Nanobody substitutions against Ribonuclease P protein subunit p14

The target is Ribonuclease P protein subunit p14: MPAPATSYERIVYKNPSEYHYMKVHLEFQDGGVGLTAAQFKQLLISALKDLFGEVDAALPLDVLTYEEKTLSAILRICSSGLVKLWSSLTLLGSYKGKNCAFRVIQVSPFLLALSGNSRELVLN

The starting nanobody, numbered sequentially rather than by an antibody scheme, is: DVQLVESGGGLVQAGGSLRLSCAASGFTFSGALMYWGRQAPGKGREWVSGILIEYGLPAYASSVKGRFTISRDNAKNTLYLQMNNLKPEDTALYYCVKVPLGPGGSYYRRGRYNYWGQGTQVTVSS

The predicted pose of the binder on its target:
């Protein structure tokens, strides 16, 4: 069994890393809606802008992976922007007139914690 | 069942202060992302401030940054909003929100799956 985290590891974790990673899924009420990677990223940016306005939405945000068939992605956000991104995604309700919502599946300061199979992790 | 009960609202003069509380139950508080929202009469809902409870990582809307402070007490499962230098435009019904995480039922209707308190009224007179 793995040992519990040491106090050194807890101190490092409590001084947040530069980035956090989010596994997310976009779900449509009626299904059958596809987005390209560019459209998916633009939707994320627009969700931030809708909640925080142009200036406050200018956060470093990367889509590290995107699977078009499942509308699933792994995102990287600076840790100071994590609360803003997460709040924005949960408040999004539509895309081009179609009802939808983001489902935030996992959040971690460690990228590999989000993958069940590291060889399938694709970084662009 | 998730329950969120706000308190601490009231009538206050401009420049004054209030501290709102949100007592939470029915979920693991320390693992939550929570936020305060507000709604003025005849206006849409506005996100005010959020916090990742475990680490105390806060964020603020630009309209309240520097005047409001979000915090929590993990032992009491309670979220707080300290509001200083209040202005008449801060007049609203203030409510706390628990944000969903992980797999769940359908999410196709956003606000339906967030958990919302009933709210506490803040009225700032000039």
């Amino acid at each position: 069994m793995p040992a519990p985290a040491t106090s050194y590891e807890r101190i490092v974790y409590k001084n947040p890393s530069e980035y956090h990673y989010m596994k997310v899924h976009l779900e449509f009420q009626d299904g059958g809606v596809g987005l390209t990677a560019a459209q998916f990223k633009q939707l994320l940016i627009s969700a931030l802008k809708d909640l925080f306005g142009e200036v406050d939405a200018a956060l470093p945000l990367d889509v590290l992976t995107y699977e078009e068939k499942t509308l699933s992605a792994i995102l990287r956000i600076c840790s100071s922007g994590l609360v803003k991104l997460w709040s924005s995604l949960t408040l999004l309700g539509s895309y081009k007139g179609k009802n939808c919502a983001f489902r935030v599946i996992q959040v971690s300061p460690f990228l590999l914690a989000l993958s069940g199979n590291s060889r399938e992790l694709v970084l662009n | 069942d998730v329950q969120l009960v706000e308190s601490g609202g009231g009538l206050v003069q401009a420049g004054g202060s209030l501290r709102l509380s949100c007592a939470a139950s029915g979920f693991t508080f320390s693992g939550a992302l929570m936020y305060w929202g507000r709604q003025a009469p005849g206006k849409g809902r506005e996100w005010v401030s959020g916090i990742l409870i475990e680490y105390g990582l806060p964020a603020y809307a630009s309209s309240v940054k520097g005047r409001f402070t979000i915090s929590r007490d993990n032992a009491k499962n309670t979220l707080y909003l300290q509001m200083n230098n209040l202005k008449p435009e801060d007049t609203a019904l203030y409510y706390c929100v628990k944000v969903p995480l992980g797999p769940g039922g359908s999410y196709y209707r956003r606000g339906r799956y967030n958990y919302w308190g009933q709210g506490t009224q803040v009225t700032v007179s000039s």

Every structure and outcome here comes from a computer prediction, and none is measured in an experiment.

1. What does Y55L/G105P do to the starting design? It is predicted to bind better and becomes the current lead. In CDR2, Y55 has no lasting contact, while L55 grazes target H20. In CDR3, position 105 brushes target R103 as either glycine or proline, and framework W47 gains packing against target L91. Proline may usefully stiffen the loop, but neither substitution can be credited alone.

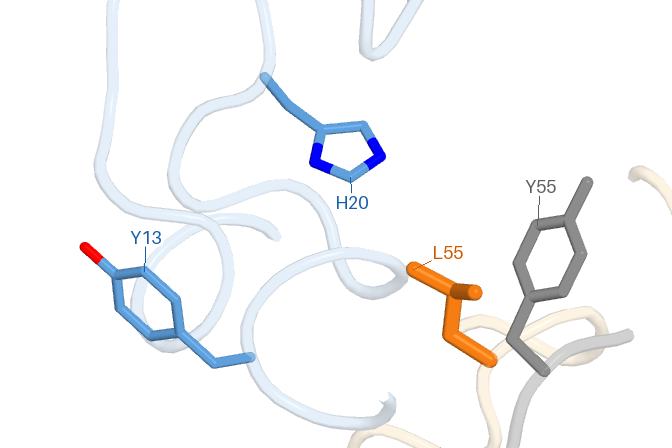
Y55L near target Y13 and H20, with the old side chain in gray, the new one in orange and target residues in blue. Dashes in these pictures mark polar contacts in a single prediction; the discussion ignores those that don't recur across predictions.

2. How does V99H/P100W/G102I/R110L fare in CDR3? The calculation strongly disfavors it, and it is dropped. In the current lead, V99 rests on target W86 and T90, and the G102 backbone hydrogen-bonds to target R103, V104 and I105. Binder P100 and R110 make only glancing contacts. The variant cannot be placed reliably, so disruption of that packing or backbone pairing is only a possible cause.

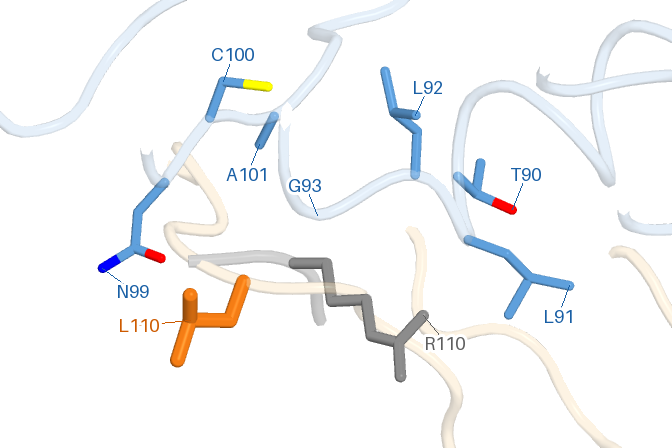
R110L with nearby target residues, including L91, L92 and G93.

3. What follows from G50L in CDR2 together with G104F/P105L/Y108Q in CDR3? Predicted binding is far worse, so the current lead stays. Binder Y108 originally lies against target F28 and Q29 and pairs its backbone with target A101, while the other three positions touch the target lightly. No dependable pose emerges for the variant. Lost aromatic packing or crowding at the former glycines could be responsible.

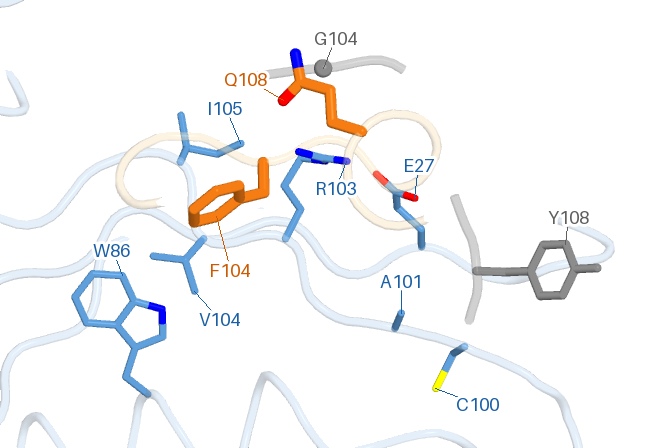
Y108Q and G104F laid onto the earlier design's pose, with target residues including E27, W86, A101 and R103.

4. What happens with L101R/P103L/R109S/Y113H in CDR3? This set underperforms badly in silico and is discarded. Binder L101 packs against target W86, V104 and Q106, whereas R101 finds no stable partner. The binder shifts, gaining contacts through L52, L57 and Y60 but losing some through W47 and V99. A charge probably suits the largely nonpolar site of L101 poorly, although the other substitutions may contribute.

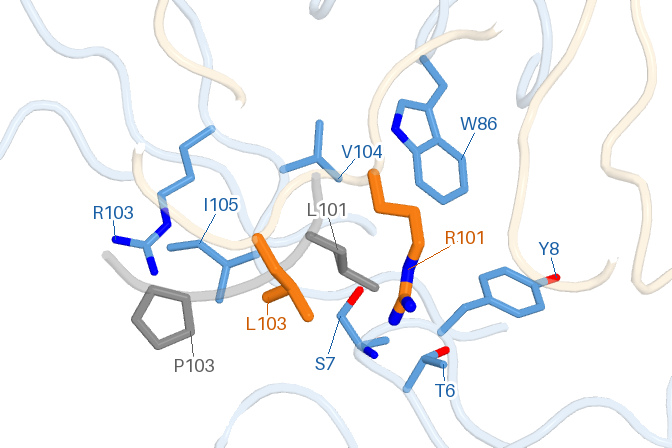
L101R and P103L with target residues including W86, R103, V104 and I105.

5. How does V99L/P100I/Y107F/Y113R in CDR3 compare? It is expected to enhance affinity and becomes the current lead. In a shifted pose, L99 packs against target S87, T90 and L91, where valine meets W86 and T90. Binder I100 just reaches target T90. F107 settles onto target E27, C100 and A101, replacing the faint contacts of tyrosine. Position 113, previously unengaged, now lies against target L91 and hydrogen-bonds to the target C100 backbone. Binder L52 and L57 also gain packing, while W47 trades target L51, S87 and L91 for K84. A closer nonpolar fit of CDR3 is a plausible reason, but the credit belongs to the set.

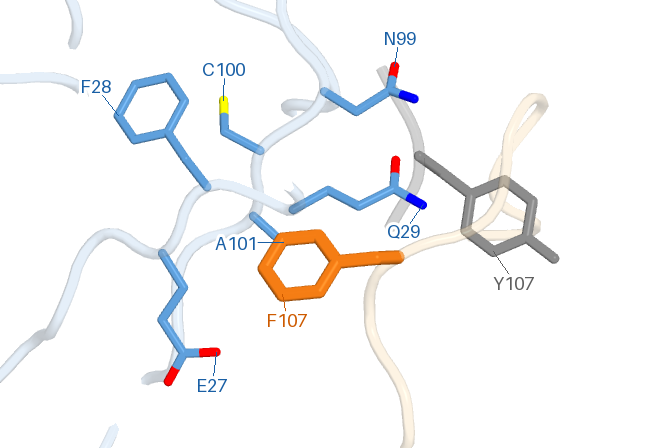
Y107F, with the old binder laid onto the new pose, beside target E27, F28, Q29, N99, C100 and A101.

6. What comes of A59L/P103Q/F107M/R109Y? The combination is predicted to be very harmful and is not kept. In the current lead, A59 of CDR2 sits against target V83 and K84. In CDR3, P103 rests on target R103, F107 covers target E27, C100 and A101, and R109 is unengaged. The variant's placement is uncertain, but leucine may be too large at 59, and methionine lacks the flat ring of F107.

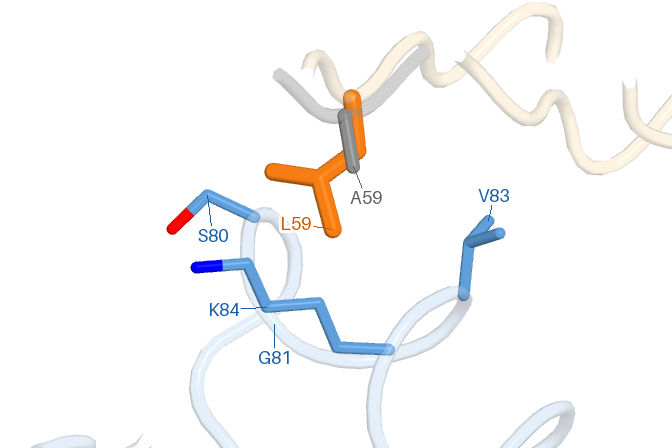
A59L beside target S80, G81, V83 and K84.

7. What does P103D do alone in CDR3? It is expected to reduce affinity sharply, so proline stays. Aspartate might seem a natural partner for target R103, yet it forms no persistent contact, and the proline's packing on that arginine disappears. The pose shifts, and binder R113 loses its hydrogen bond to target C100. Proline probably supplies both a packing surface and a useful loop shape.

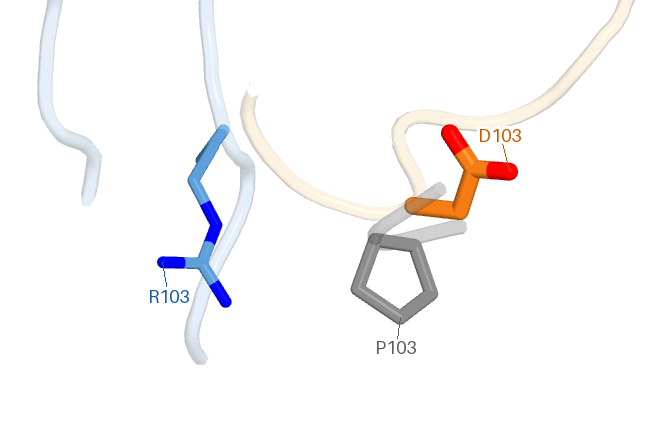
P103D with target R103.

8. How is L101F in CDR3 judged? It is heavily disfavored by the calculation, and leucine remains. Both side chains pack against target W86 and T90, and the only contact lost is the bond from binder R113 to the target C100 backbone. The contacts hardly explain so large an effect, though a rigid ring may fit here less well than leucine.

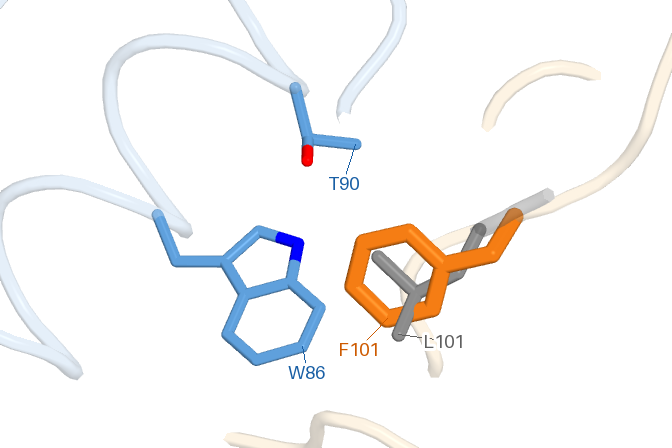
L101F beside target W86 and T90.

9. What is the effect of G104E in CDR3? It outperforms the current lead in silico and takes its place. Neither glycine nor glutamate holds a contact with the target. Elsewhere, binder W47 regains target L51, and binder R113 moves its hydrogen bond from the backbone of target C100 to that of L91. The benefit seems indirect, perhaps arising from loop shape or overall charge.

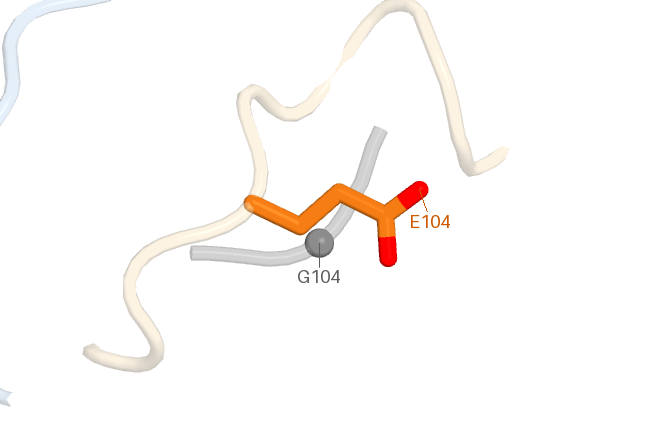
G104E, with no target residue close enough to be drawn.

10. What does P58T/G111D bring? The pair is predicted to bind worse and is set aside. In CDR2, T58 skims target S80 and V83, where proline has no regular contact, and position 111 in CDR3 stays unengaged. Binder Y108 gains target Q29, but L33 loses target V83, L57 loses target L82, and R113 loses its bond to target L91. These losses may outweigh the gain.

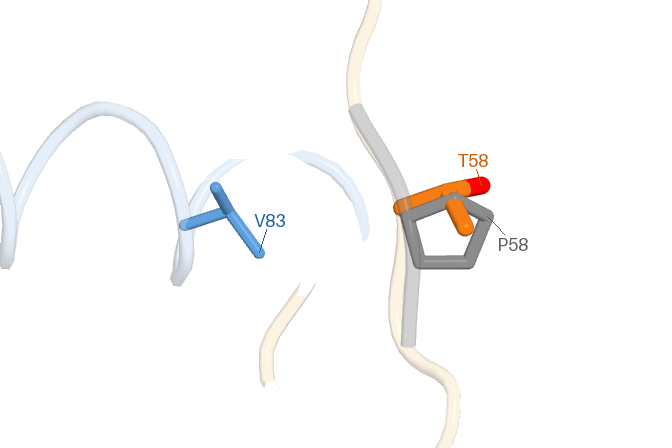
P58T beside target V83.

11. How does G31M/A59Q/L101K/P105L, spanning all three CDRs, perform? A large drop in affinity is predicted, and the current lead stands. Binder G31 and P105 have only marginal contacts beforehand, but A59 fits against target V83 and K84, and L101 against target W86 and T90. The variant has no trustworthy pose. Long polar side chains at those two packing positions are plausible culprits.

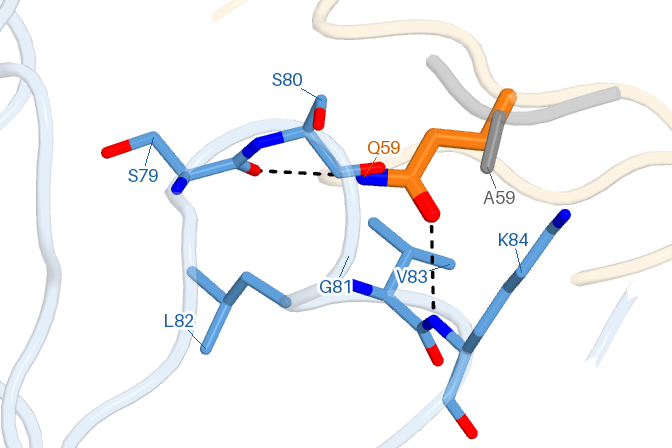
A59Q with the target stretch from S79 to K84.

12. What does P58T in CDR2 do by itself? It is predicted to be harmless but offers no gain, so it is not adopted. Threonine again skims target S80 and V83, and binder L57 again loses target L82. That contact therefore looks dispensable, and G111D becomes the likelier source of the decline in trial 10.

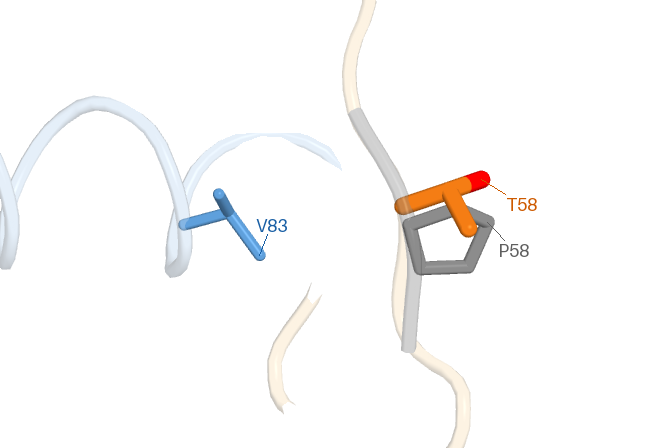
The single substitution P58T next to target V83.

13. Where does S30F/L33F/A59V/F107L leave the design? It is predicted to bind much worse and is rejected. In CDR1 of the current lead, S30 is free of the target, while L33 lies on target V83 and W86. Binder A59 meets target V83 and K84, and F107 spreads across target E27 to Q29 and N99 to A101. The variant's position is unresolved, but added bulk at 33 and 59 or loss of the ring at 107 could each spoil the fit.

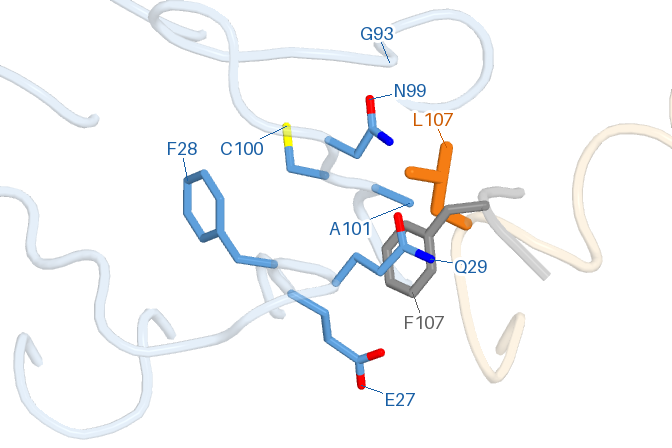
F107L laid onto the earlier design's pose, with target residues including E27, F28, Q29, N99, C100 and A101.

14. What results from S106I/G111D in CDR3? The calculation disfavors it, and neither substitution is kept. Binder S106 lightly touches target C100 and A101, whereas I106 makes no lasting contact, and N114 loses its packing on target L91. D111 again has no partner. Its presence in another unfavorable pair suggests that the loop prefers glycine there, though S106I may share the blame.

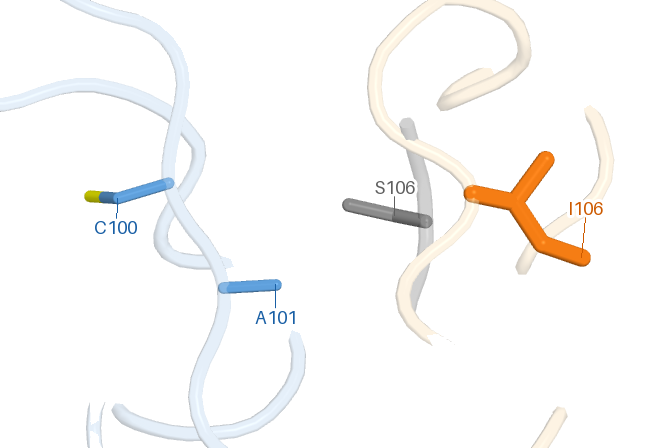
S106I near target C100 and A101.

15. How does E54A/Y108G turn out? It is expected to reduce affinity, leaving the current lead in place. Neither E54 in CDR2 nor Y108 in CDR3 steadily contacts the target at this stage, and of their replacements only G108 grazes it, at target N99. Binder R113 gains target T90, but L33, W47 and L99 lose target V83, L51 and T90, respectively. A more flexible CDR3 might loosen packing at a distance.

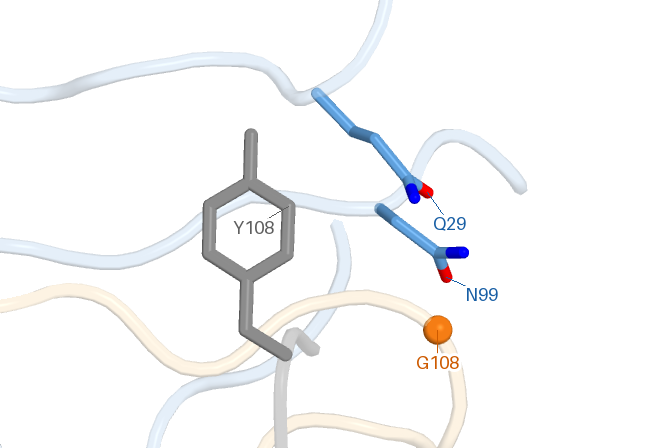
Y108G, with the old binder laid onto the new pose, near target Q29 and N99.

16. What about S30W in CDR1 with I100T/P103I/P105N in CDR3? The variant underperforms in silico and is not carried forward. W30 stays clear of the target, and positions 100 and 103 keep only slight contacts. Where P105 brushes target E27 and A101, N105 packs against target T90 and hydrogen-bonds to the target F102 backbone. The pose shifts, adding contacts through binder Y35, L57 and S106. However, L101 loses target T90, F107 loses target A101, and R113 loses its bond to target L91. The new contacts apparently fail to compensate.

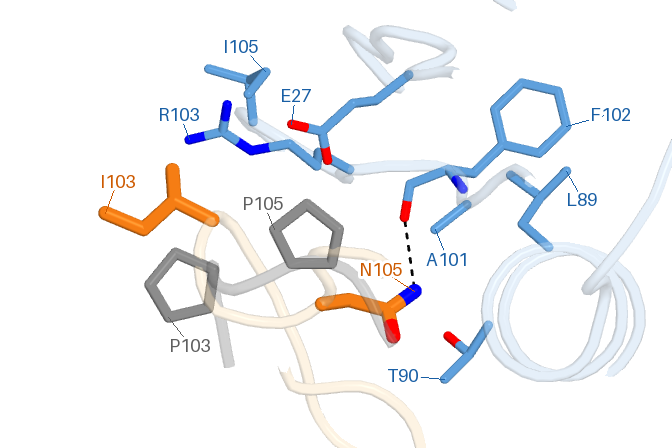
P103I and P105N with target residues including E27, T90, A101, F102 and R103.

17. What does G50Y in CDR2 change? It is predicted to be severely harmful, so glycine is retained. Binder G50 only just reaches target V83, and the tyrosine variant yields no credible pose. Together with the set containing G50L in trial 3, this suggests too little room for a large side chain.

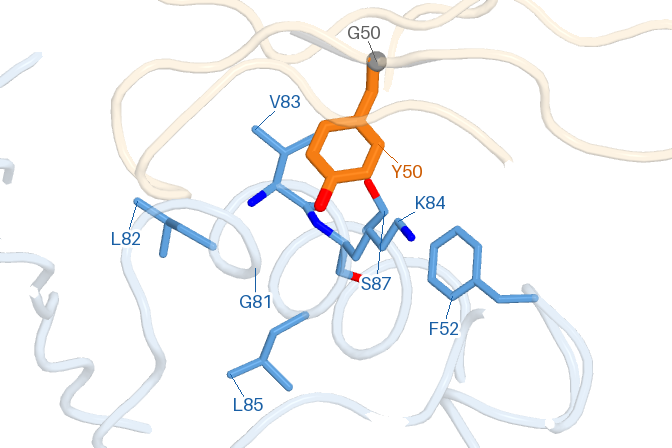
G50Y laid onto the earlier design's pose, with target residues including F52, V83, K84 and S87.

18. How does N114G in CDR3 fare? Predicted binding is essentially unchanged, and the current lead is kept. Glycine gives up the asparagine's packing on target L91, while binder Y35 picks up that residue and W47 gains target V83. These changes may offset one another.

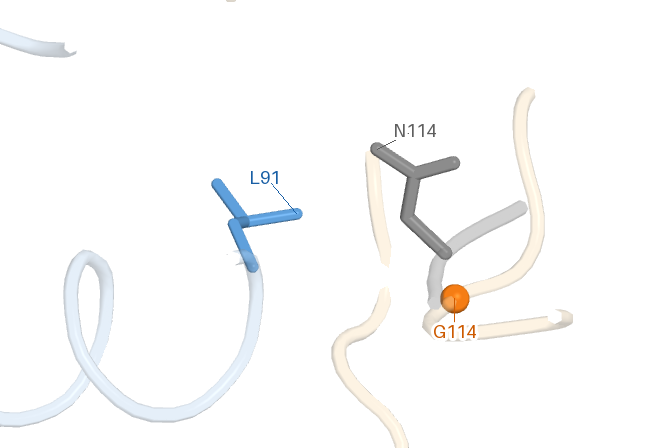
N114G beside target L91.

The best design overall comes from trial 9 and carries Y55L/V99L/P100I/G104E/G105P/Y107F/Y113R. It is predicted to bind far better than the starting nanobody, and its sequence is: DVQLVESGGGLVQAGGSLRLSCAASGFTFSGALMYWGRQAPGKGREWVSGILIELGLPAYASSVKGRFTISRDNAKNTLYLQMNNLKPEDTALYYCVKLILGPEPSFYRRGRRNYWGQGTQVTVSS

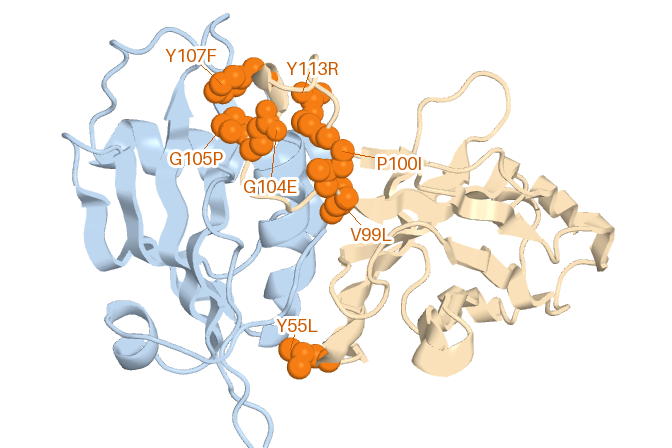
The whole final complex, with the target in pale blue, the binder in pale orange and side chains that differ from the start as orange spheres.

The predictions favor a binder that covers the target's helical surface from L82 to L91 with closely fitting nonpolar side chains. Binder leucines 33, 52 and 101 gather around target W86, L99 meets target S87, T90 and L91, and framework W47 lies against target L51, F52 and K84. Beside this patch, the aromatic ring of binder F107 spans target E27 to Q29 and N99 to A101. Hydrogen bonds complete the modelled interface, joining binder S62 to target D56, the binder Y60 backbone to target K84, and binder R113 to the target L91 backbone.

Single substitutions give the clearest advice for the binder: the calculation prefers glycine to tyrosine at 50, leucine to phenylalanine at 101, proline to aspartate at 103, and glutamate to glycine at 104. It tolerates threonine at 58 and glycine at 114. With less certainty, the combined substitutions argue for keeping A59 small, 107 aromatic, Y108 in place and 111 as glycine. The predictions discourage extra bulk facing target V83, a positive charge at binder position 101, and new polar contacts that come at the expense of the existing packing.